User: The target is LptC, the LPS export ABC transporter protein, here from Hymenobacteraceae. I have two chains, and I'd like to know where they meet.
Target sequence: MSSYRIIGLLALLAGLAACERPAPPASTGQATIFDLTGYLQEQTARLQQEQPPVLKSVIAKGQPTETLQMEEMDWEKELAIFHEVDLSRPALRDFYKEERHTLPNGSTVSVFTKDPEAATPVDRLQLTVSPAQKLERLEAVVLEENMLFYSKRNISLDADGASGNLSGYRVEGVQKLIFGDSLRYRVDANL
Starting binder, a 91-residue minibinder: QKKASKKAPSTEFFYEMNKALRIISKAAIKVMNGEDEGSDDEDVAEVLAVVAKLRKLGISKDDAILILLIIQILLMEKQRRVLNGEDDDDN

Backbone model:
Amino acid sequence: MSSYRIIGLLALLAGLAACERPAPPASTGQATIFDLTGYLQEQTARLQQEQPPVLKSVIAKGQPTETLQMEEMDWEKELAIFHEVDLSRPALRDFYKEERHTLPNGSTVSVFTKDPEAATPVDRLQLTVSPAQKLERLEAVVLEENMLFYSKRNISLDADGASGNLSGYRVEGVQKLIFGDSLRYRVDANL
Amino acid sequence: QKKASKKAPSTEFFYEMNKALRIISKAAIKVMNGEDEGSDDEDVAEVLAVVAKLRKLGISKDDAILILLIIQILLMEKQRRVLNGEDDDDN
């Protein structure tokens, strides 16, 4: 009984069929002027290796501002939120329109706003990119609202315009369940 | 109430809590509207699958919705405790 040789041959043919399927044309760097995915991956790898000290502040209503110097952080976890606003993702890409402006210093500001009928959560993304194609600033608004839940987050990231290296970030949010009090918070980090 | 360490919470914690609250709200609305057969959102579909299992165990539609809302309240309270330094974010 050599049935598994036939099964192996069928698996090989299925593998060839998968390999023969052309990748769709890259549909796709046209959505942004800046490779945010690559930037976040590069910065995460660098920061995970270097582990620079970070001055981190947590602000919540009714609490004193708490500021701590962090000597070690999990940068993959820390920067994960910025992947949420990466509009190159296929689920988001086709729902935004881009307007570009050039500042007097030569930096490009790209503003992405959601199509009026789209239900995607990223309401606005703004990227400021230096003439050397280095990120200077990211700003985003993530808004989610339905009959039970409201959430608005203002997310920002600052980078040095010469090197592109991350120099700070902020996540500021408000969340509310229809039958509860609002929760407001802000996390600041400075490298 | 245990005093948590004075570590700053990660941004991932708040991102994951927000995501969970959003997914559960969408699932609850689908159950309320009788639209709980599936969802294009895989995370919502997973919550709906859990609701379906609760229904097979004899839990009413209204009680399943209440369970989802209670989970949301607990997630909101977890965030408050982490922000107050009364709990950690499990990092």
């Amino acid at each position: 009984m050599s049935s598994y040789r036939i099964i192996g041959l069928l698996a090989l043919l299925a593998g060839l069929a998968a390999c023969e399927r052309p990748a769709p044309p890259a549909s796709t760097g046209q959505a942004t002027i800046f490779d945010l995915t690559g930037y976040l991956q590069e910065q995460t790898a660098r920061l995970q290796q270097e582990q620079p000290p970070v001055l981190k502040s947590v602000i919540a209503k009714g609490q004193p501002t708490e500021t701590l110097q962090m000597e070690e952080m999990d940068w993959e976890k820390e920067l994960a939120i910025f992947h949420e606003v990466d509009l190159s993702r296929p689920a988001l890409r086709d729902f935004y329109k881009e307007e570009r402006h050039t500042l007097p210093n030569g930096s490009t500001v790209s503003v992405f706003t959601k199509d009026p009928e789209a239900a995607t959560p990223v309401d606005r993304l703004q990227l400021t990119v230096s003439p050397a194609q280095k990120l200077e600033r990211l700003e985003a608004v993530v808004l989610e609202e339905n009959m039970l839940f409201y959430s608005k987050r203002n997310i920002s990231l600052d980078a040095d315009g010469a090197s592109g290296n991350l120099s700070g970030y902020r996540v500021e949010g408000v969340q509310k369940l229809i039958f509860g009090d609002s929760l407001r918070y802000r996390v600041d980090a400075n490298l | 109430q245990k005093k948590a360490s004075k570590k700053a919470p990660s941004t991932e914690f708040f991102y994951e809590m927000n995501k969970a609250l959003r997914i559960i709200s969408k699932a609850a609305i689908k159950v309320m509207n009788g639209e709980d057969e599936g969802s294009d959102d895989e995370d919502v579909a997973e919550v709906l699958a859990v609701v379906a299992k609760l229904r097979k165990l004899g839990i009413s539609k209204d009680d399943a919705i209440l369970i989802l809302l209670i989970i949301q309240i607990l997630l909101m309270e977890k965030q408050r405790r982490v922000l107050n330094g009364e709990d950690d974010d499990d990092n």

Reply: The binder covers a target helix around Lys77 to Glu84 and neighbouring strands that include Phe149, Arg153, Val171, Leu183 and Tyr185. It does so with its N-terminal loop, helix 1 and helix 3. All the structures and outcomes here are computed, not measured, so read every effect on binding as a prediction.

User: What verdict would you give F14Y, Y15E, L21I and L69E, made together, for binding the target?

Reply: Predicted strongly unfavourable; binding drops by a large margin, and the incumbent stays. In helix 1 of the incumbent, Phe14 packs on target Tyr185 and Val187, Tyr15 on Ile81 and Glu84, and Leu21 on Phe149. In helix 3, Leu69 packs on Phe179. Tyr14, Ile21 and Glu69 keep those contacts. Glu15 gains a salt bridge to target Arg153 but sits near Glu84, which has the same charge. That repulsion may contribute, but the pose also shifts, and no single replacement can be blamed.

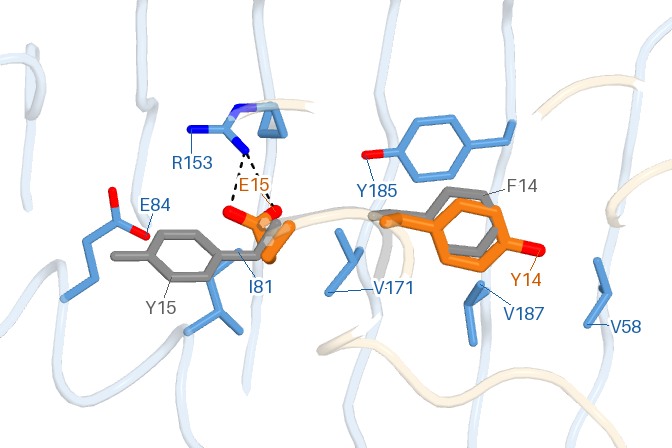
Y15E and F14Y (old side chains gray, new ones orange) near target Val58, Ile81, Glu84, Arg153, Val171, Tyr185 and Val187 (blue). The close-ups each come from a single predicted structure, whose polar contacts are dashed; the text goes by what most predictions agree on, which may be fewer bonds.

User: Is the set E12Y, N18Q, L21Y and I73L expected to be affinity-enhancing or affinity-reducing?

Reply: Expected to be reducing, so the incumbent stays. Helix 1 looks well occupied: Tyr12 keeps Glu12's packing on target Lys77 and adds Ala80, while Tyr21 keeps Phe149 and adds Gln175. Gln18 still hydrogen-bonds Ser151, but exchanges Asn18's bond to Arg153 for one to Glu144. On helix 3, Leu73 only grazes Phe179, where Ile73 packed, and the binder's Arg80 loses its hydrogen bond to the backbone of Asp181. Weaker contact along helix 3 may explain the drop, though the replacements can't be separated.

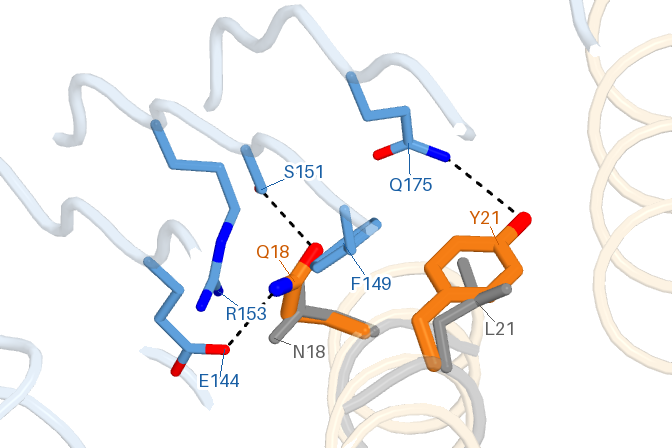
N18Q and L21Y near target Glu144, Phe149, Ser151, Arg153 and Gln175, with the old binder laid onto the new pose.

User: Can you tell me whether R22V, midway along helix 1, improves or worsens binding to the target?

Reply: It is predicted to improve it, and the design with Val22 becomes the incumbent. Arg22 packs on target Glu144 and Phe149 and forms a salt bridge with Glu144. Val22 gives up the salt bridge but keeps both packing contacts. A compact nonpolar side chain may simply suit Phe149 better than a charged one.

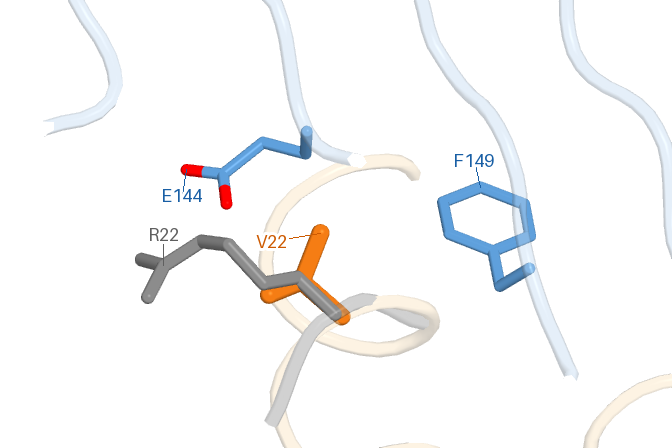
R22V near target Glu144 and Phe149.

User: With Val22 in place, classify the effect of E12A on binding to the target: increased, decreased or unchanged?

Reply: Unchanged, by prediction, so the incumbent stays. Glu12, near the start of helix 1, packs on target Lys77, and the much smaller Ala12 still does. Glu12 has no salt bridge to Lys77 in the model, so there may be little to lose.

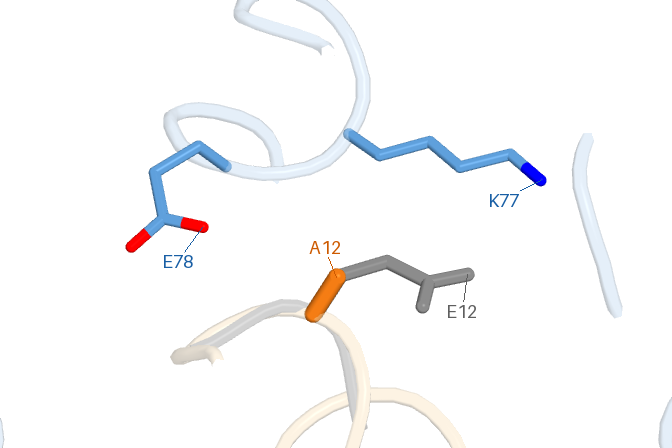
E12A near target Lys77 and Glu78, with the old binder laid onto the new pose.

User: Would L21N, in helix 1, likely compromise the hold of the binder on the target?

Reply: Unlikely; the predicted hold stays about the same, and so does the incumbent. Asn21 keeps Leu21's packing on target Phe149 and adds a hydrogen bond to Gln175. Meanwhile the binder's Asn18 loses its own hydrogen bond to Gln175 and packs on it instead. One polar contact may be standing in for the other.

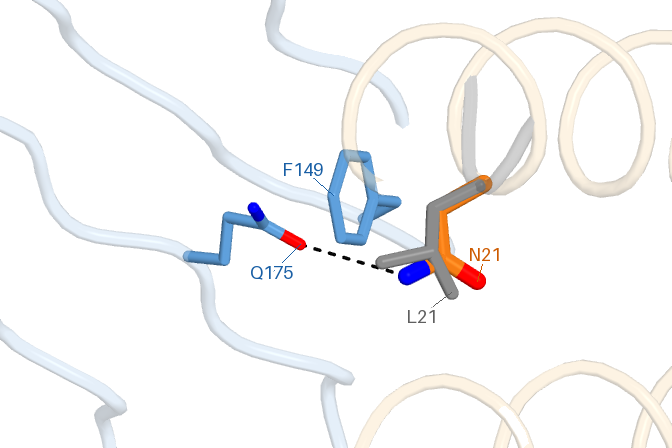
L21N near target Phe149 and Gln175, with the old binder laid onto the new pose.

User: What verdict would you give S25G, further along helix 1?

Reply: Predicted unfavourable; binding goes down, and the incumbent is kept. Ser25 hydrogen-bonds target Asn146. Gly25 has no side chain to do that and makes only slight contact with Asn146 and Leu148. The binder's Leu69 picks up packing on Leu148, which apparently doesn't make up for the lost bond.

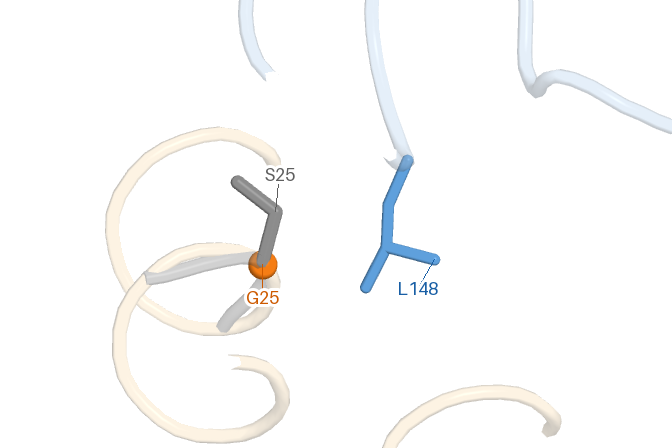
S25G near target Leu148, with the old binder laid onto the new pose.

User: Is K6E, in the N-terminal loop, expected to be affinity-enhancing or affinity-reducing?

Reply: Expected to be neither, so the incumbent stays. Lys6 makes a salt bridge with target Glu66. Glu6 has the wrong charge for that and leaves only a faint contact with Leu68. The salt bridge may therefore count for little in the predicted binding.

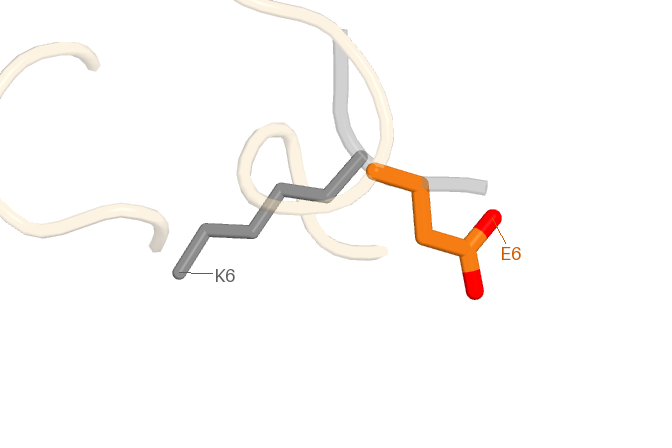
K6E with the old binder laid onto the new pose; no target residue is close enough to be drawn.

User: Do T11I, F14G, V22K and Q72I together improve or worsen binding to the target?

Reply: They are predicted to worsen it greatly, and the incumbent stays. In the incumbent, Thr11 hydrogen-bonds target Glu78 and packs on Tyr169 and Val171. Phe14 packs on Tyr185 and Val187, Val22 on Glu144 and Phe149, and Gln72, in helix 3, on Leu177. The changed binder can't be placed reliably, so its new contacts can't be read. Glycine leaves Phe14's nonpolar contacts unfilled, which may be part of the problem, but the four aren't tested apart.

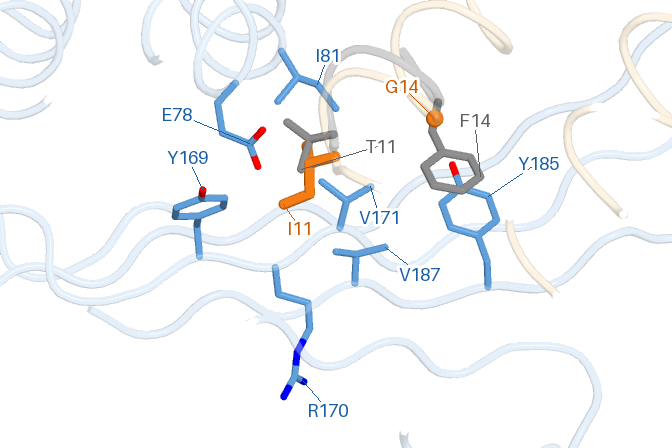
T11I and F14G near target Glu78, Ile81, Tyr169, Arg170, Val171, Tyr185 and Val187.

User: Classify the effect of K6M, A8F, K26W and L69G on binding: increased, decreased or unchanged?

Reply: Unchanged, by prediction; the incumbent stays. Met6 loses steady contact with the target. Phe8 spreads from Lys56, which Ala8 already touched, across Ser57, Val58 and the stretch from Glu66 to Leu68, plus Met70. Trp26 packs on Asn146, which Lys26 only brushed, while Gly69 loses most of Leu69's contact with Phe179. The pose shifts too, costing Pro9 its packing on Val58. Gains and losses may roughly cancel.

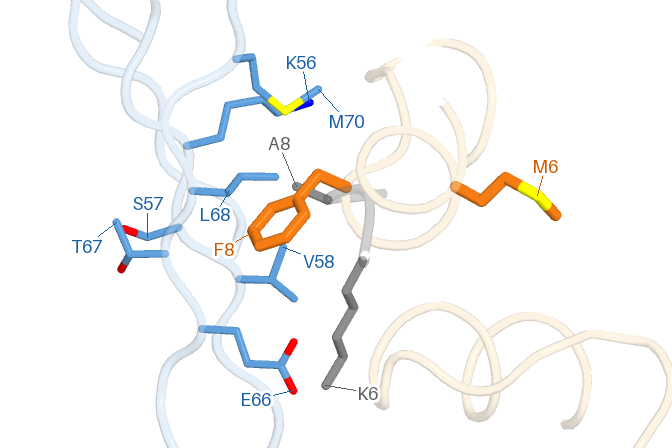
A8F and K6M near target Lys56, Ser57, Val58, Glu66, Thr67, Leu68 and Met70.

User: Would E12K likely compromise the hold of the binder on the target?

Reply: Unlikely; the hold is predicted to stay about the same, and the incumbent with it. Lys12 keeps the packing on target Lys77, adds Ala80 and gains a backbone-to-backbone hydrogen bond with Lys77. Elsewhere, binder Thr11 loses its bond to the side chain of Glu78 but gains others to the helix backbone, and Asn84 loses its bond to Gln63. Two like-charged lysines side by side may offset the added contact.

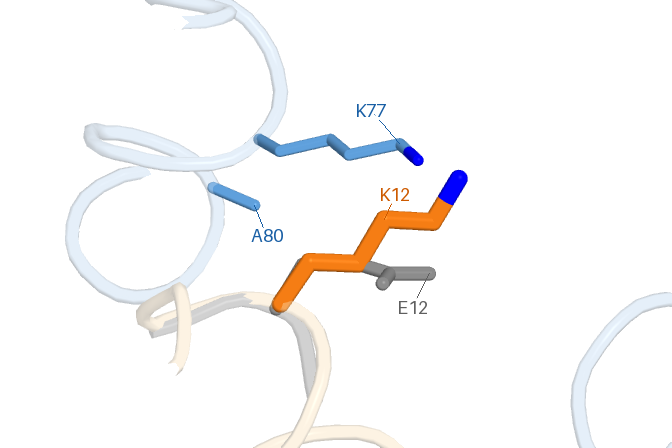
E12K near target Lys77 and Ala80, with the old binder laid onto the new pose.

User: What verdict would you give K6Q?

Reply: Predicted neutral; binding is flat, and the incumbent stays. Gln6 replaces Lys6's salt bridge to target Glu66 with a hydrogen bond and also packs on Leu68, while binder Thr11 loses its hydrogen bond to the Glu78 side chain. An uncharged polar contact may serve about as well here.

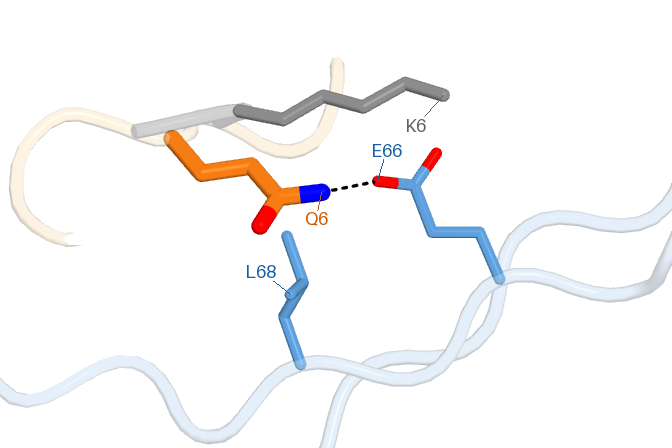
K6Q near target Glu66 and Leu68.

User: Are F14L, S25V, M32I and N84L together expected to be affinity-enhancing or affinity-reducing?

Reply: Expected to be strongly reducing, so the incumbent stays. Leu14 keeps target Tyr185 and Val187 and adds Val171. Val25 packs on Asn146, Met147 and Leu148 but lacks Ser25's hydrogen bond. Ile32 loses Met32's contact with Met147, and Leu84, in helix 3, exchanges Asn84's contacts with Gln63 for packing on Leu183. The pose shifts as well. Lost polar contacts may contribute, but the contacts don't single out a cause.

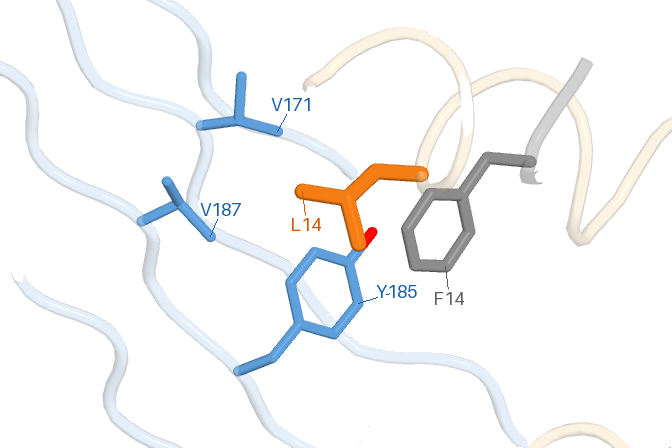
F14L near target Val171, Tyr185 and Val187, with the old binder laid onto the new pose.

User: Can you tell me whether K6H, L21K, V22I and S25Q together improve or worsen binding?

Reply: They are predicted to worsen it by a large margin, and the incumbent stays. They replace Lys6's salt bridge to target Glu66, the packing of Leu21 and Val22 on Phe149, and Ser25's hydrogen bond to Asn146. No dependable placement emerges, so what the new side chains do is unknown. Lys21 would bring a charge to nonpolar Phe149, a possible contributor, but nothing isolates it.

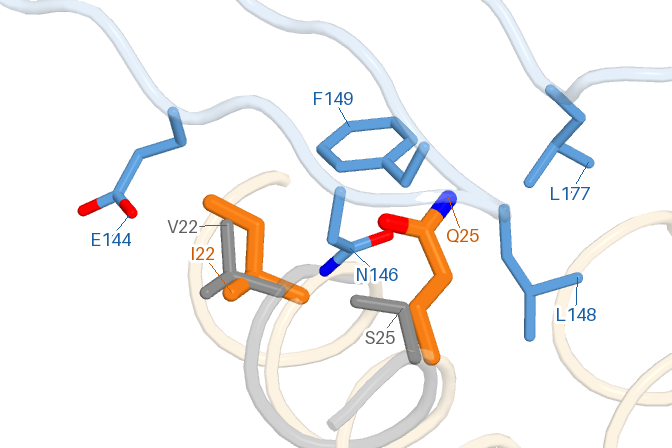
S25Q and V22I near target Glu144, Asn146, Leu148, Phe149 and Leu177, with the variant laid onto the earlier design's pose.

User: Classify the effect of F14L, Y15L, L21N and Q72L on binding: increased, decreased or unchanged?

Reply: Increased, by prediction, and all four carry forward in the new incumbent. Leu14 keeps target Tyr185 and Val187 and adds Val171; Leu15 keeps Ile81 and Glu84 and adds Ala80. Asn21 still packs on Phe149, and Leu72 on Leu177. Thr11 exchanges its bond to the Glu78 side chain for bonds to the backbones of Lys77 and Ala80. Better nonpolar matching may help. L21N was flat alone, so the gain probably needs the other replacements, but which ones is unresolved.

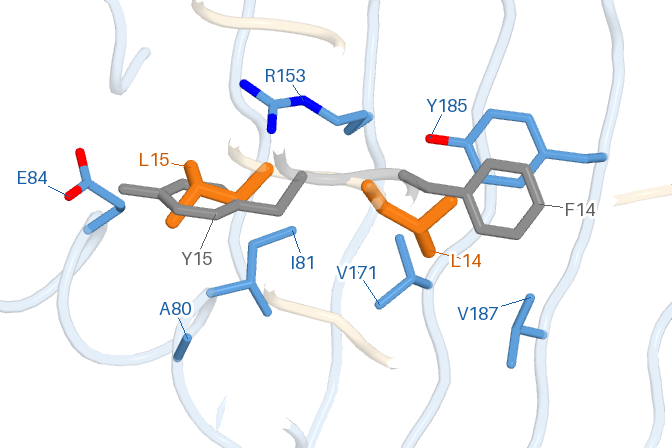
Y15L and F14L near target Ala80, Ile81, Glu84, Arg153, Val171, Tyr185 and Val187.

User: Would L83Q, in helix 3, likely compromise the hold of the binder on the target?

Reply: Yes, it is predicted to compromise it severely, so the incumbent stays. Leu83 packs on target Leu183 and Tyr185. With Gln83, the complex can no longer be modelled with confidence. A polar side chain probably suits this largely nonpolar spot poorly.

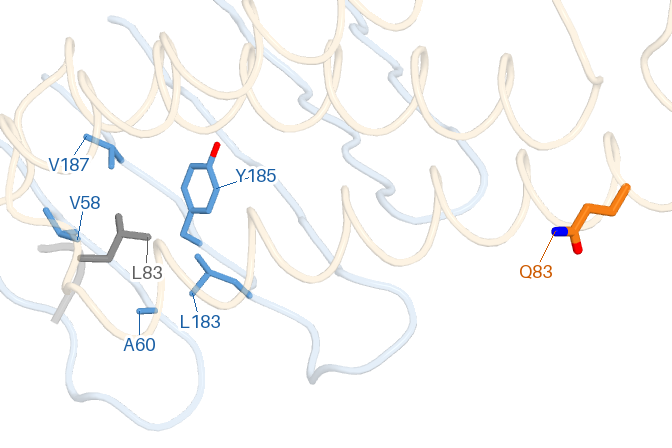
L83Q near target Val58, Ala60, Leu183, Tyr185 and Val187, with the variant laid onto the earlier design's pose.

User: Which design is the overall best?

Reply: The one carrying R22V, F14L, Y15L, L21N and Q72L, which is predicted to bind better than the start.
Final binder: QKKASKKAPSTEFLLEMNKANVIISKAAIKVMNGEDEGSDDEDVAEVLAVVAKLRKLGISKDDAILILLIILILLMEKQRRVLNGEDDDDN

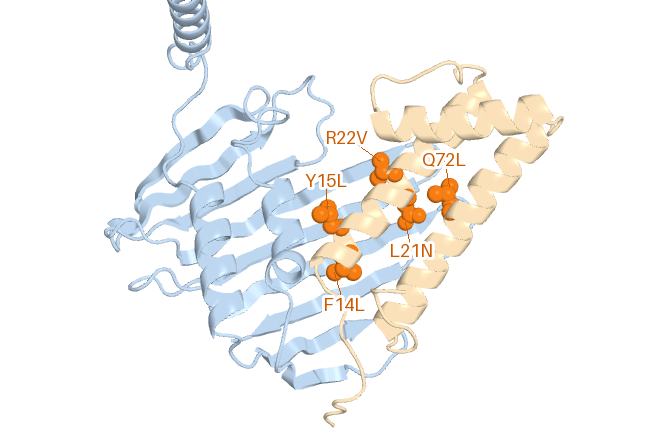
The whole final complex, target pale blue and binder pale orange, with the side chains that differ from the start as orange spheres.

User: So what does this target want from a binder?

Reply: The predictions favor a nonpolar seam with a few well-placed polar contacts. The clearest single-replacement evidence is at three positions. Position 83 wants leucine against Leu183 and Tyr185, and glutamine should be avoided. Position 22 favors valine over arginine beside Phe149, even at the cost of a salt bridge. Position 25 favors serine, bonded to Asn146, over glycine.

Leucines at 14, 15 and 72 suit the nonpolar surfaces around Val171, Ile81 and Leu177, but they were only favoured as a group, and F14L also appeared in a set that fared badly. Glutamate at 15, glycine at 14 and lysine at 21 or 22 are best treated with caution, since each was tested only in a losing combination. Positions 6 and 12 look forgiving: changes of charge there leave predicted binding flat. Position 21 accepts leucine or asparagine. Effort is better spent on the nonpolar seam than on adding charges at the edge.